# Side-chain changes in a minibinder against a Mesorhizobium NTF2-family protein

The target, a nuclear transport factor 2 (NTF2) family protein from Mesorhizobium, or possibly one domain of it: MDESCTWHTPGKSPIAGDYEGREATFGQFGRYGGETNGTFRADLLHVMASEDGRVVGVHRNTGERNGKRLDVLCCIVFDIKNGKVIDGREHFYDLYAWDAFWA

The starting design, a 91-residue minibinder: MWEEEEKKREKTRLEQKIAALELDMEMVEAFYVPSRERAEEEIEKIKGSDSPESKEEIKRLKSILEAYERMFKTDFPELYEELKEQLEALQ

Co-folded model of the target and the binder:
């Protein structure tokens, strides 16, 4: 991931936002593991690329938090330059479930 | 000429997939370190209990850690190597 990359988590939960830079982005990723007491998983199901090289990764996100259970699919659209990801944008199949989990 | 253009596009797609997979491995590792720490702390906290609930929780936490280790030791390396082999076959 590029040092100046950007990352976009949608929704209205406390973890939603536009994160600028590698440090902010990975800090947010660390919250997924830390706030689910080690139960968070993001299982990669597919990696797809368009003819112009746009990449989409499809993940199954699961976890447990505060008596709630998460099981949603997410598409992440990646922008890549010089062999490094410079932007990532998450698109959840069920954003309401994602927001409720992190509420 | 046409076939050469398709080969270049396929090389580009593979290179981009590899870059995304490399980030995906870094991202999952960022989940894993805090997850392992918290799971190990919880196991240590409750390991002296003999209740059915504590035993079941320990089993569940260990299963999650094993799944992470499978990802790093098997799943990611296999996909990464597969993409690298496909890219090499085009060169």

The binder's first helix runs across the site, from a target loop at Glu51, over strands bearing Val55, His59 and Phe78, to a helix bearing Phe26 and Phe29. Its second helix lies beside target residues 37 to 43. All structures and binding effects here are computed, not measured. Changed residues are always the binder's.

## Met27 to Phe, Ser35 to Thr

With phenylalanine in place of Met27 and threonine in place of Ser35, the binder is predicted to underperform the starting design. Met27 rests on target Trp7 and Phe29, and Ser35 on target Gly38. The variant has no reliable pose; a rigid ring or an added branch may crowd these spots.

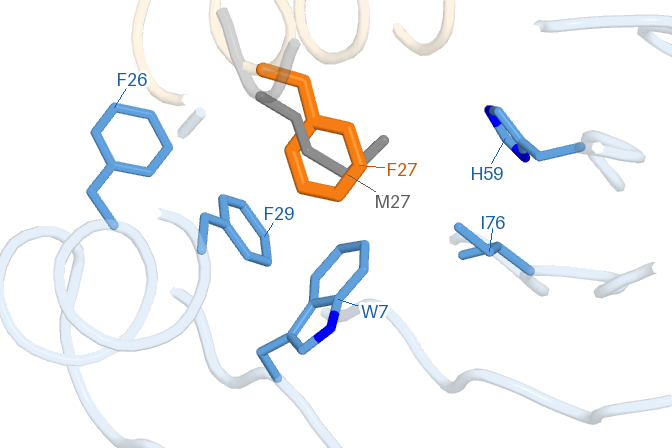
Phenylalanine replacing Met27 near target Trp7 and Phe29, with the old side chain gray, the new one orange and target residues blue. Each close-up shows one of several predicted models, with close polar atoms joined by dashes; the text counts only contacts that most of the models share.

## Glu26 to Ala, Ala30 to Glu

With alanine in place of Glu26 and glutamate in place of Ala30, the modelled complex is much weaker, its pose uncertain. Glu26 normally forms a salt bridge with target Arg22, while Ala30 sits against target Phe26 and Phe29. Pressing a carboxylate onto those rings is plausibly costly.

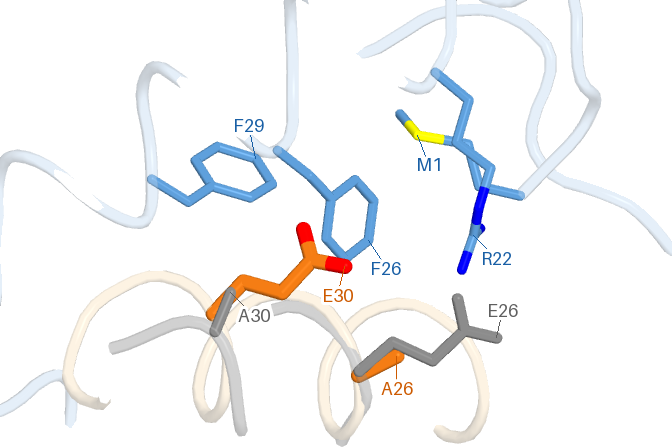
Glu30 and Ala26 near target Arg22, Phe26 and Phe29, with the variant laid onto the earlier pose.

## Gln16 to His, Leu61 to Thr

When histidine goes in place of Gln16 and threonine in place of Leu61, predicted binding improves. Like glutamine, His16 hydrogen-bonds to the backbone of target Gly53 and touches target Ile80. Leu61 only grazes the target, and Thr61 makes no lasting contact. Binder Ser35 gains a hydrogen bond to the backbone of target Gly33, but the contacts do not clearly explain the improvement. Both changes are kept.

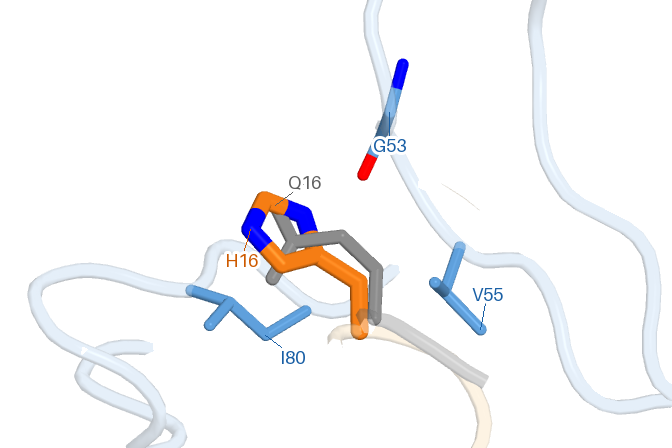
Histidine replacing Gln16 beside target Gly53, Val55 and Ile80.

## Arg13 to Asp, Tyr68 to Phe

Carrying aspartate in place of Arg13 and phenylalanine in place of Tyr68, the binder is predicted to fall far behind the best design so far. No dependable pose emerges. Arg13 lies along target Ala49 and Ser50, where aspartate could be repelled by nearby target Glu51. Phenylalanine also lacks the hydroxyl with which Tyr68 can bond to the backbone of target Phe40.

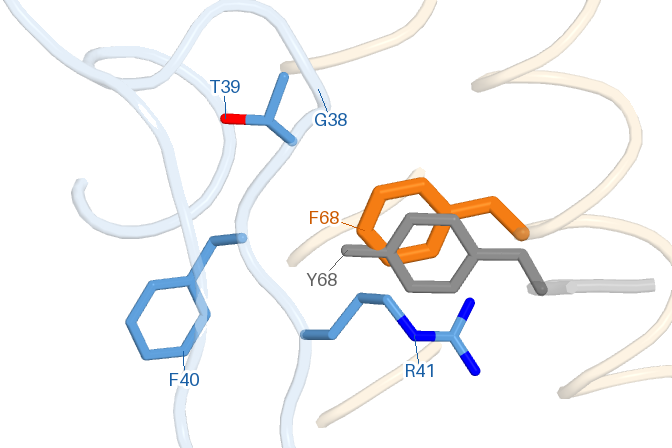
Phenylalanine replacing Tyr68 near target Thr39, Phe40 and Arg41.

## Arg9 to Val, Glu26 to Asp

Valine in place of Arg9 and aspartate in place of Glu26 give a much weaker predicted complex. Val9 still touches target Glu51, but without a complementary charge. The shorter Asp26 stays on target Phe26 and loses the salt bridge to target Arg22, and binder Ser35 loses its hydrogen bond. These losses cannot be weighed separately.

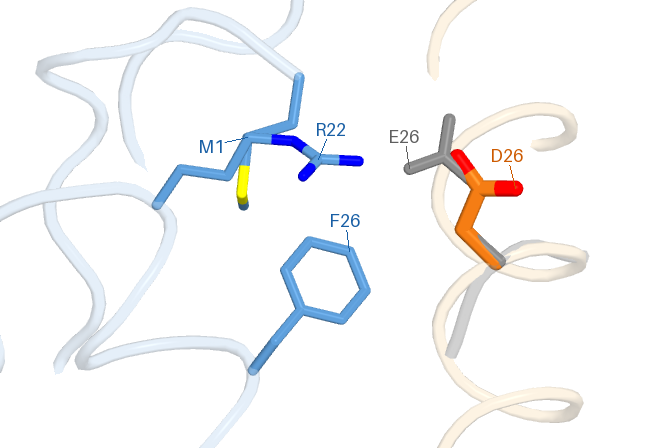
Aspartate replacing Glu26 near target Arg22 and Phe26.

## Lys17 to Ala, Ala19 to Thr, Asp24 to Met

With alanine in place of Lys17, threonine in place of Ala19 and methionine in place of Asp24, predicted binding is essentially unchanged. Ala17 gives up most of lysine's packing along target Val47 to Ala49, while Thr19 adds target Lys84 to its contact with Ile80. Met24 trades a hydrogen bond to target His59 for broader packing on target Leu44, His59 and Phe78. Gains and losses may cancel, and the changes are not kept.

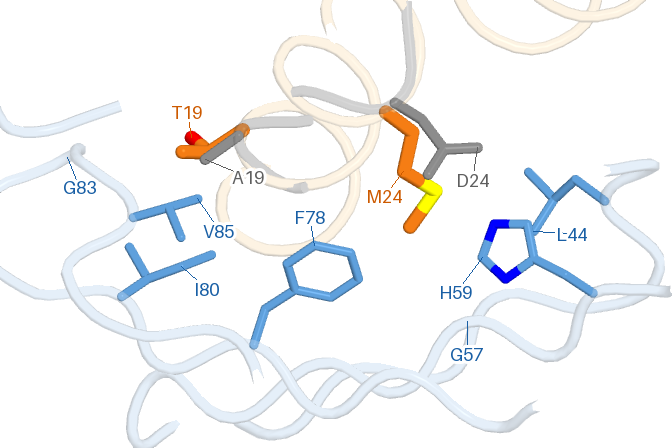
Met24 and Thr19 near target Leu44, His59, Phe78 and Ile80.

## Ala20 to Arg, Glu26 to Gln, Leu79 to Phe

With arginine in place of Ala20, glutamine in place of Glu26 and phenylalanine in place of Leu79, the binder is predicted to do far worse, and cannot be placed with confidence. Ala20 fits against target Val55 and Phe78, a nonpolar spot probably too tight for arginine. Gln26 also removes a charge, while Leu79 hardly reaches the target to begin with.

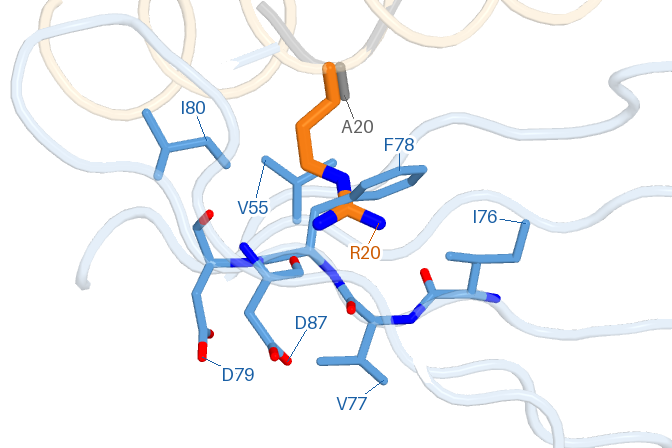
Arginine replacing Ala20 near target Val55, Phe78 and Ile80, with the variant laid onto the earlier pose.

## His16 to Tyr, Ala19 to Thr

Tyrosine in place of His16, with threonine in place of Ala19, makes the modelled complex much weaker. Tyr16 spreads onto target Glu51 and Asp52 but loses the hydrogen bond to target Gly53. Thr19 makes the same contacts as in the earlier, neutral variant, so suspicion falls on tyrosine: extra surface may not repay a lost backbone bond.

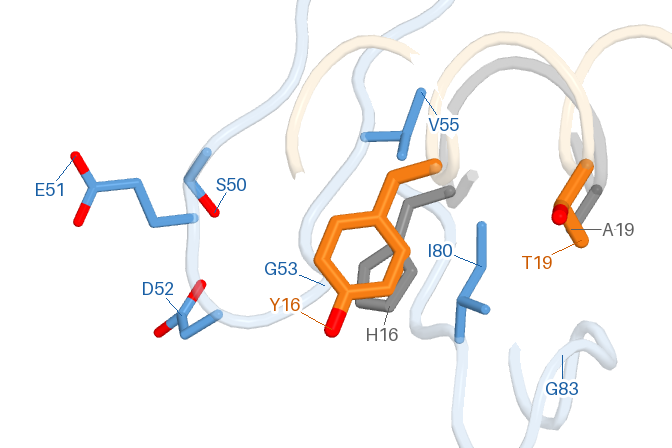
Tyr16 and Thr19 near target Glu51, Asp52, Gly53 and Ile80.

## Arg13 to Lys, Met27 to Trp, Ile64 to Asn

Introducing lysine in place of Arg13, tryptophan in place of Met27 and asparagine in place of Ile64 weakens predicted binding. Lys13 adds a salt bridge to target Glu51, and Trp27 reaches beyond target Phe29 to Ala42 and His59. Residue 64 swaps packing on target Thr39 for a backbone hydrogen bond to target Arg41. However, binder Ser35, Arg38 and Arg60 lose polar contacts, suggesting that the helices seat differently.

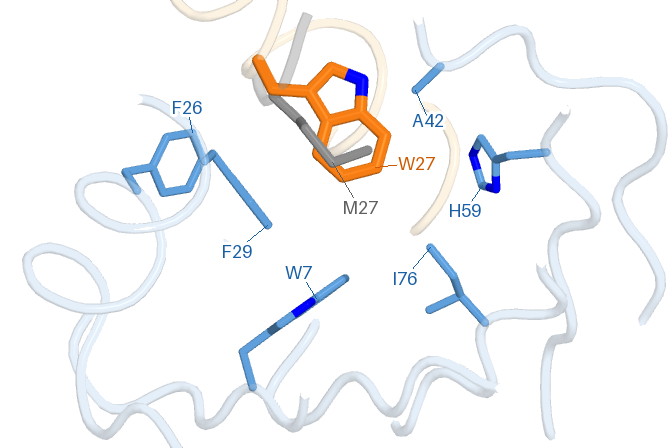
Tryptophan replacing Met27 among target Phe29, Ala42 and His59.

## Lys17 to Arg, Ala67 to Leu

With arginine in place of Lys17 and leucine in place of Ala67, the binder is predicted to trail the best design so far by a wide margin. Lys17 lies along target Val47 to Ala49, and Ala67 just brushes target Arg41. Both replacements are bulkier, but without a trustworthy pose the cause is unclear.

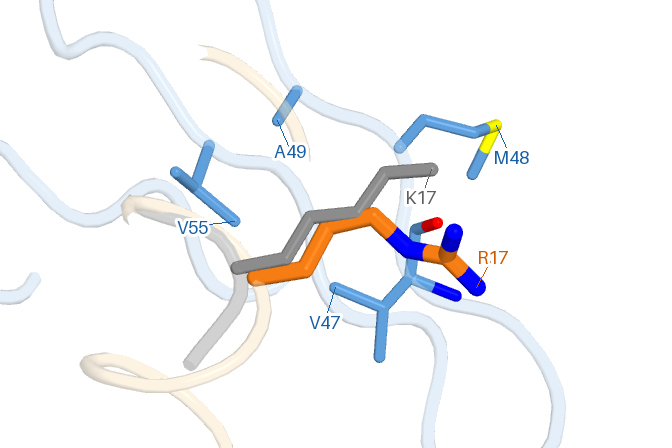
Arginine replacing Lys17 beside target Val47, Met48 and Ala49.

## Asp24 to Glu, Glu26 to Trp, Arg38 to Tyr

Glutamate in place of Asp24, tryptophan in place of Glu26 and tyrosine in place of Arg38 yield a far weaker computed complex. Glu24 and Tyr38 preserve the hydrogen bonds to target His59 and Asn37, respectively. Trp26 loses the salt bridge and scarcely meets the target, while binder Leu23 slips off target Phe26, so the trouble probably lies around residue 26.

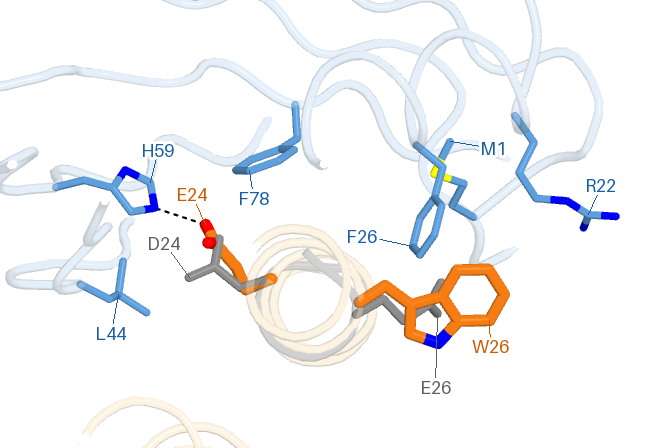
Glu24 and Trp26 near target Arg22, Phe26, His59 and Phe78.

## His16 to Trp, Phe31 to Asn, Leu79 to Val

With tryptophan in place of His16, asparagine in place of Phe31 and valine in place of Leu79, predicted binding drops sharply and the pose is unresolved. Phe31 normally nestles among target Phe29, Tyr32, Phe40 and Ala42, a hydrophobic patch that small, polar asparagine is unlikely to fill. Tryptophan may also be too large beside target Gly53; residue 79 is peripheral.

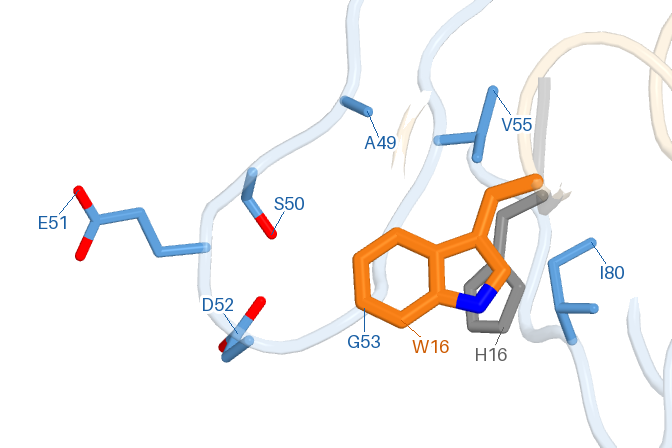
Tryptophan replacing His16 near target Glu51, Gly53 and Ile80.

## Arg38 to Tyr, Ala67 to Tyr

Carrying tyrosine in place of both Arg38 and Ala67, the binder is predicted to outperform the best design so far. Where alanine hardly reaches, Tyr67 lies against target Arg41 and hydrogen-bonds to the backbone of target Ala42. Tyr38 gives up arginine's hold on target Asn37, while binder Tyr32 gains a bond to the backbone of target Phe40. Tyr67, offering both a flat ring and a hydroxyl, is the likelier contributor, though it is not tested alone. Both changes are kept.

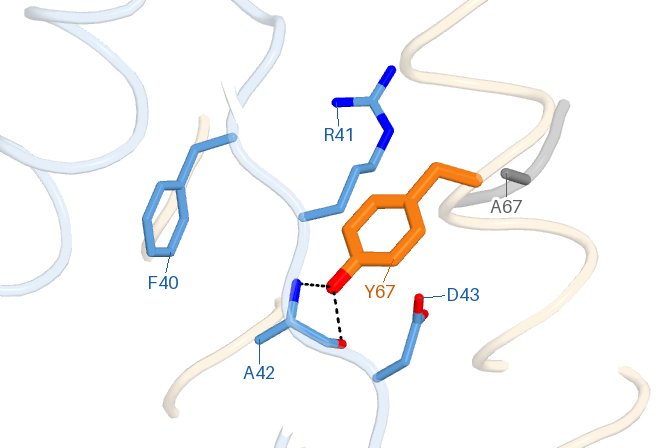
Tyrosine replacing Ala67 beside target Arg41, Ala42 and Asp43.

## Arg9 to Ala, Leu23 to Glu, Tyr67 to Ser

With alanine in place of Arg9, glutamate in place of Leu23 and serine in place of Tyr67, the predicted complex is much weaker, with no settled pose. Leu23 sits among target Met1, Phe26, Phe78 and Val85, where burying a charge should be expensive. The other changes shorten the side chains that reach target Glu51 and Arg41.

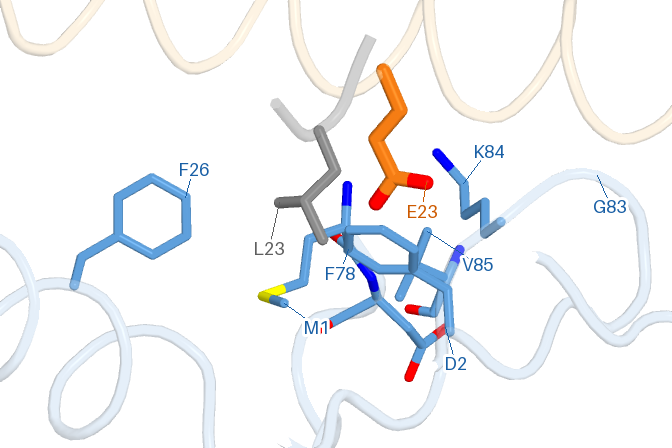
Glutamate replacing Leu23 among target Met1, Phe26, Phe78 and Val85, with the variant laid onto the earlier pose.

## Glu26 to Leu, Arg60 to Gln, Arg70 to Tyr

Leucine in place of Glu26, glutamine in place of Arg60 and tyrosine in place of Arg70 greatly weaken predicted binding. Leu26 still touches target Phe26, but the salt bridges from Glu26 to target Arg22 and from Arg70 to target Asp43 are gone. Gln60 loses contact with target Asn37, and binder Ser63 its bond to target Arg41. The combined polar losses may account for the drop.

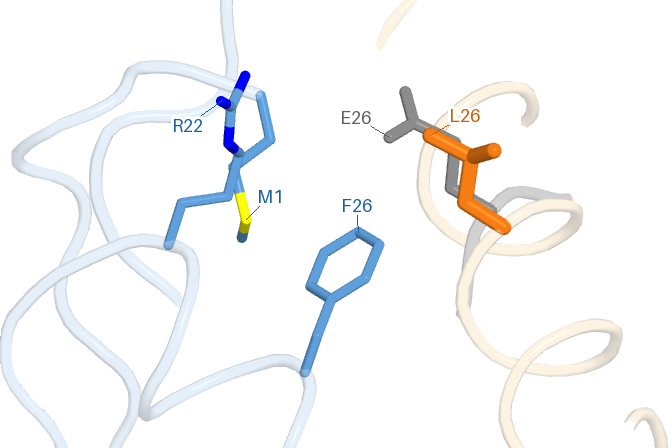
Leucine replacing Glu26 near target Arg22 and Phe26.

## Arg9 to Tyr, Phe31 to His

With tyrosine in place of Arg9 and histidine in place of Phe31, the binder is predicted to underperform the best design so far. Tyr9 stays against target Glu51, though uncharged. His31 retains the aromatic neighbours but no longer reaches target Ala42; a smaller, more polar ring probably suits this patch less well.

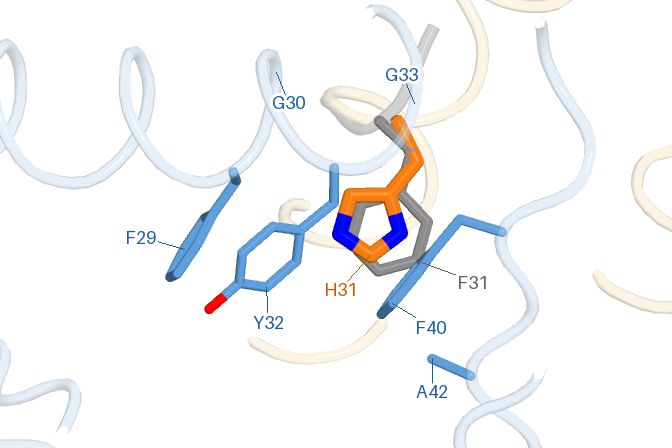
Histidine replacing Phe31 among target Phe29, Tyr32, Phe40 and Ala42.

## Phe31 to Met, Tyr67 to Ala

Methionine in place of Phe31 and alanine in place of Tyr67 leave the modelled complex much weaker. Met31 touches the same residues as phenylalanine, while Ala67 loses the bond to target Ala42 and most contact with target Arg41. The earlier best design also has Ala67, so a poorer fit of flexible methionine among the rings may share the responsibility.

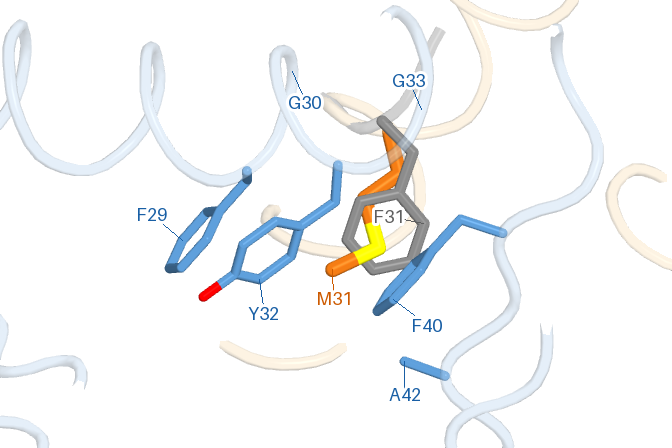
Methionine replacing Phe31 among target Phe29, Tyr32, Phe40 and Ala42.

## Leu23 to Phe, Glu26 to Gly, Ser35 to Ala

With phenylalanine in place of Leu23, glycine in place of Glu26 and alanine in place of Ser35, predicted binding improves. Phe23 keeps leucine's contacts and adds target Trp7 and Phe29, plausibly filling the hydrophobic hollow better. Gly26 gives up the salt bridge to target Arg22, which is therefore dispensable in this setting. Ala35 settles on target Gly38, and binder Pro34 on target Gly30, Gly33 and Gly34, suggesting that the smaller side chains allow a closer approach. All three changes are kept, with none credited alone.

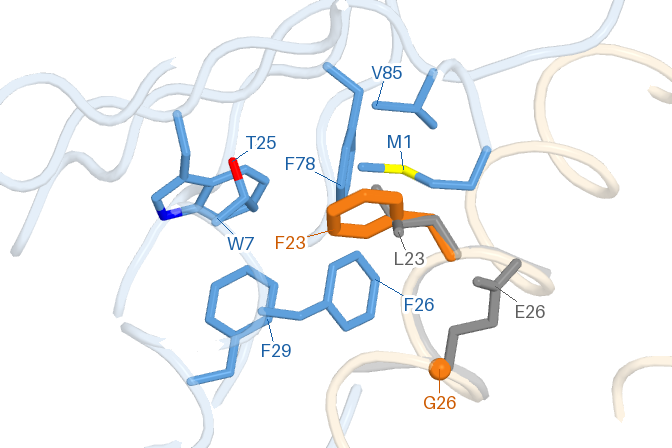
Phe23 and Gly26 near target Trp7, Phe26, Phe29 and Phe78.

## The final design and what the target favors

The best design overall: MWEEEEKKREKTRLEHKIAALEFDMGMVEAFYVPAREYAEEEIEKIKGSDSPESKEEIKRTKSILEYYERMFKTDFPELYEELKEQLEALQ

It differs from the start by His16, Phe23, Gly26, Ala35, Tyr38, Thr61 and Tyr67, and is predicted to bind far better, with a confidently modelled interface.

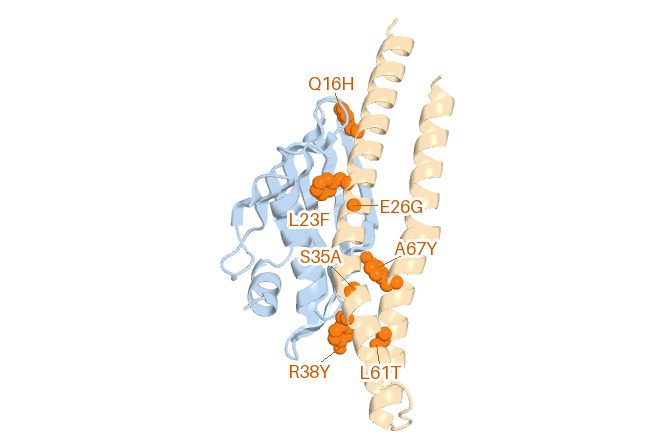
The whole final complex, with the target pale blue, the binder pale orange and side chains that differ from the start as orange spheres.

The predictions favor phenylalanine at binder positions 23 and 31, filling the hydrophobic patches on either side of target Phe29. Around them they favor methionine at 27 and small residues at 20, 30 and 35, where the helix runs close to the target.

Toward the edges, they favor histidine at 16, bonding to the target backbone at Ser50 and Gly53, and arginines at 9 and 13 near target Glu51. On the second helix, the preferred design sets Tyr67 against target Arg41 and Ala42, with Arg60 and Arg70 pairing with target Glu64 and Asp43. Position 24 appears to accept either aspartate or methionine beside target His59. Position 26 is less clear: every variant replacing its glutamate fares poorly except the one combining glycine with Phe23 and Ala35.

The predictions argue against charges at binder positions 20, 23 and 30, larger rings at 16, aromatics at 27 and replacing Phe31. Because every variant combines changes, these preferences are inferences rather than isolated effects.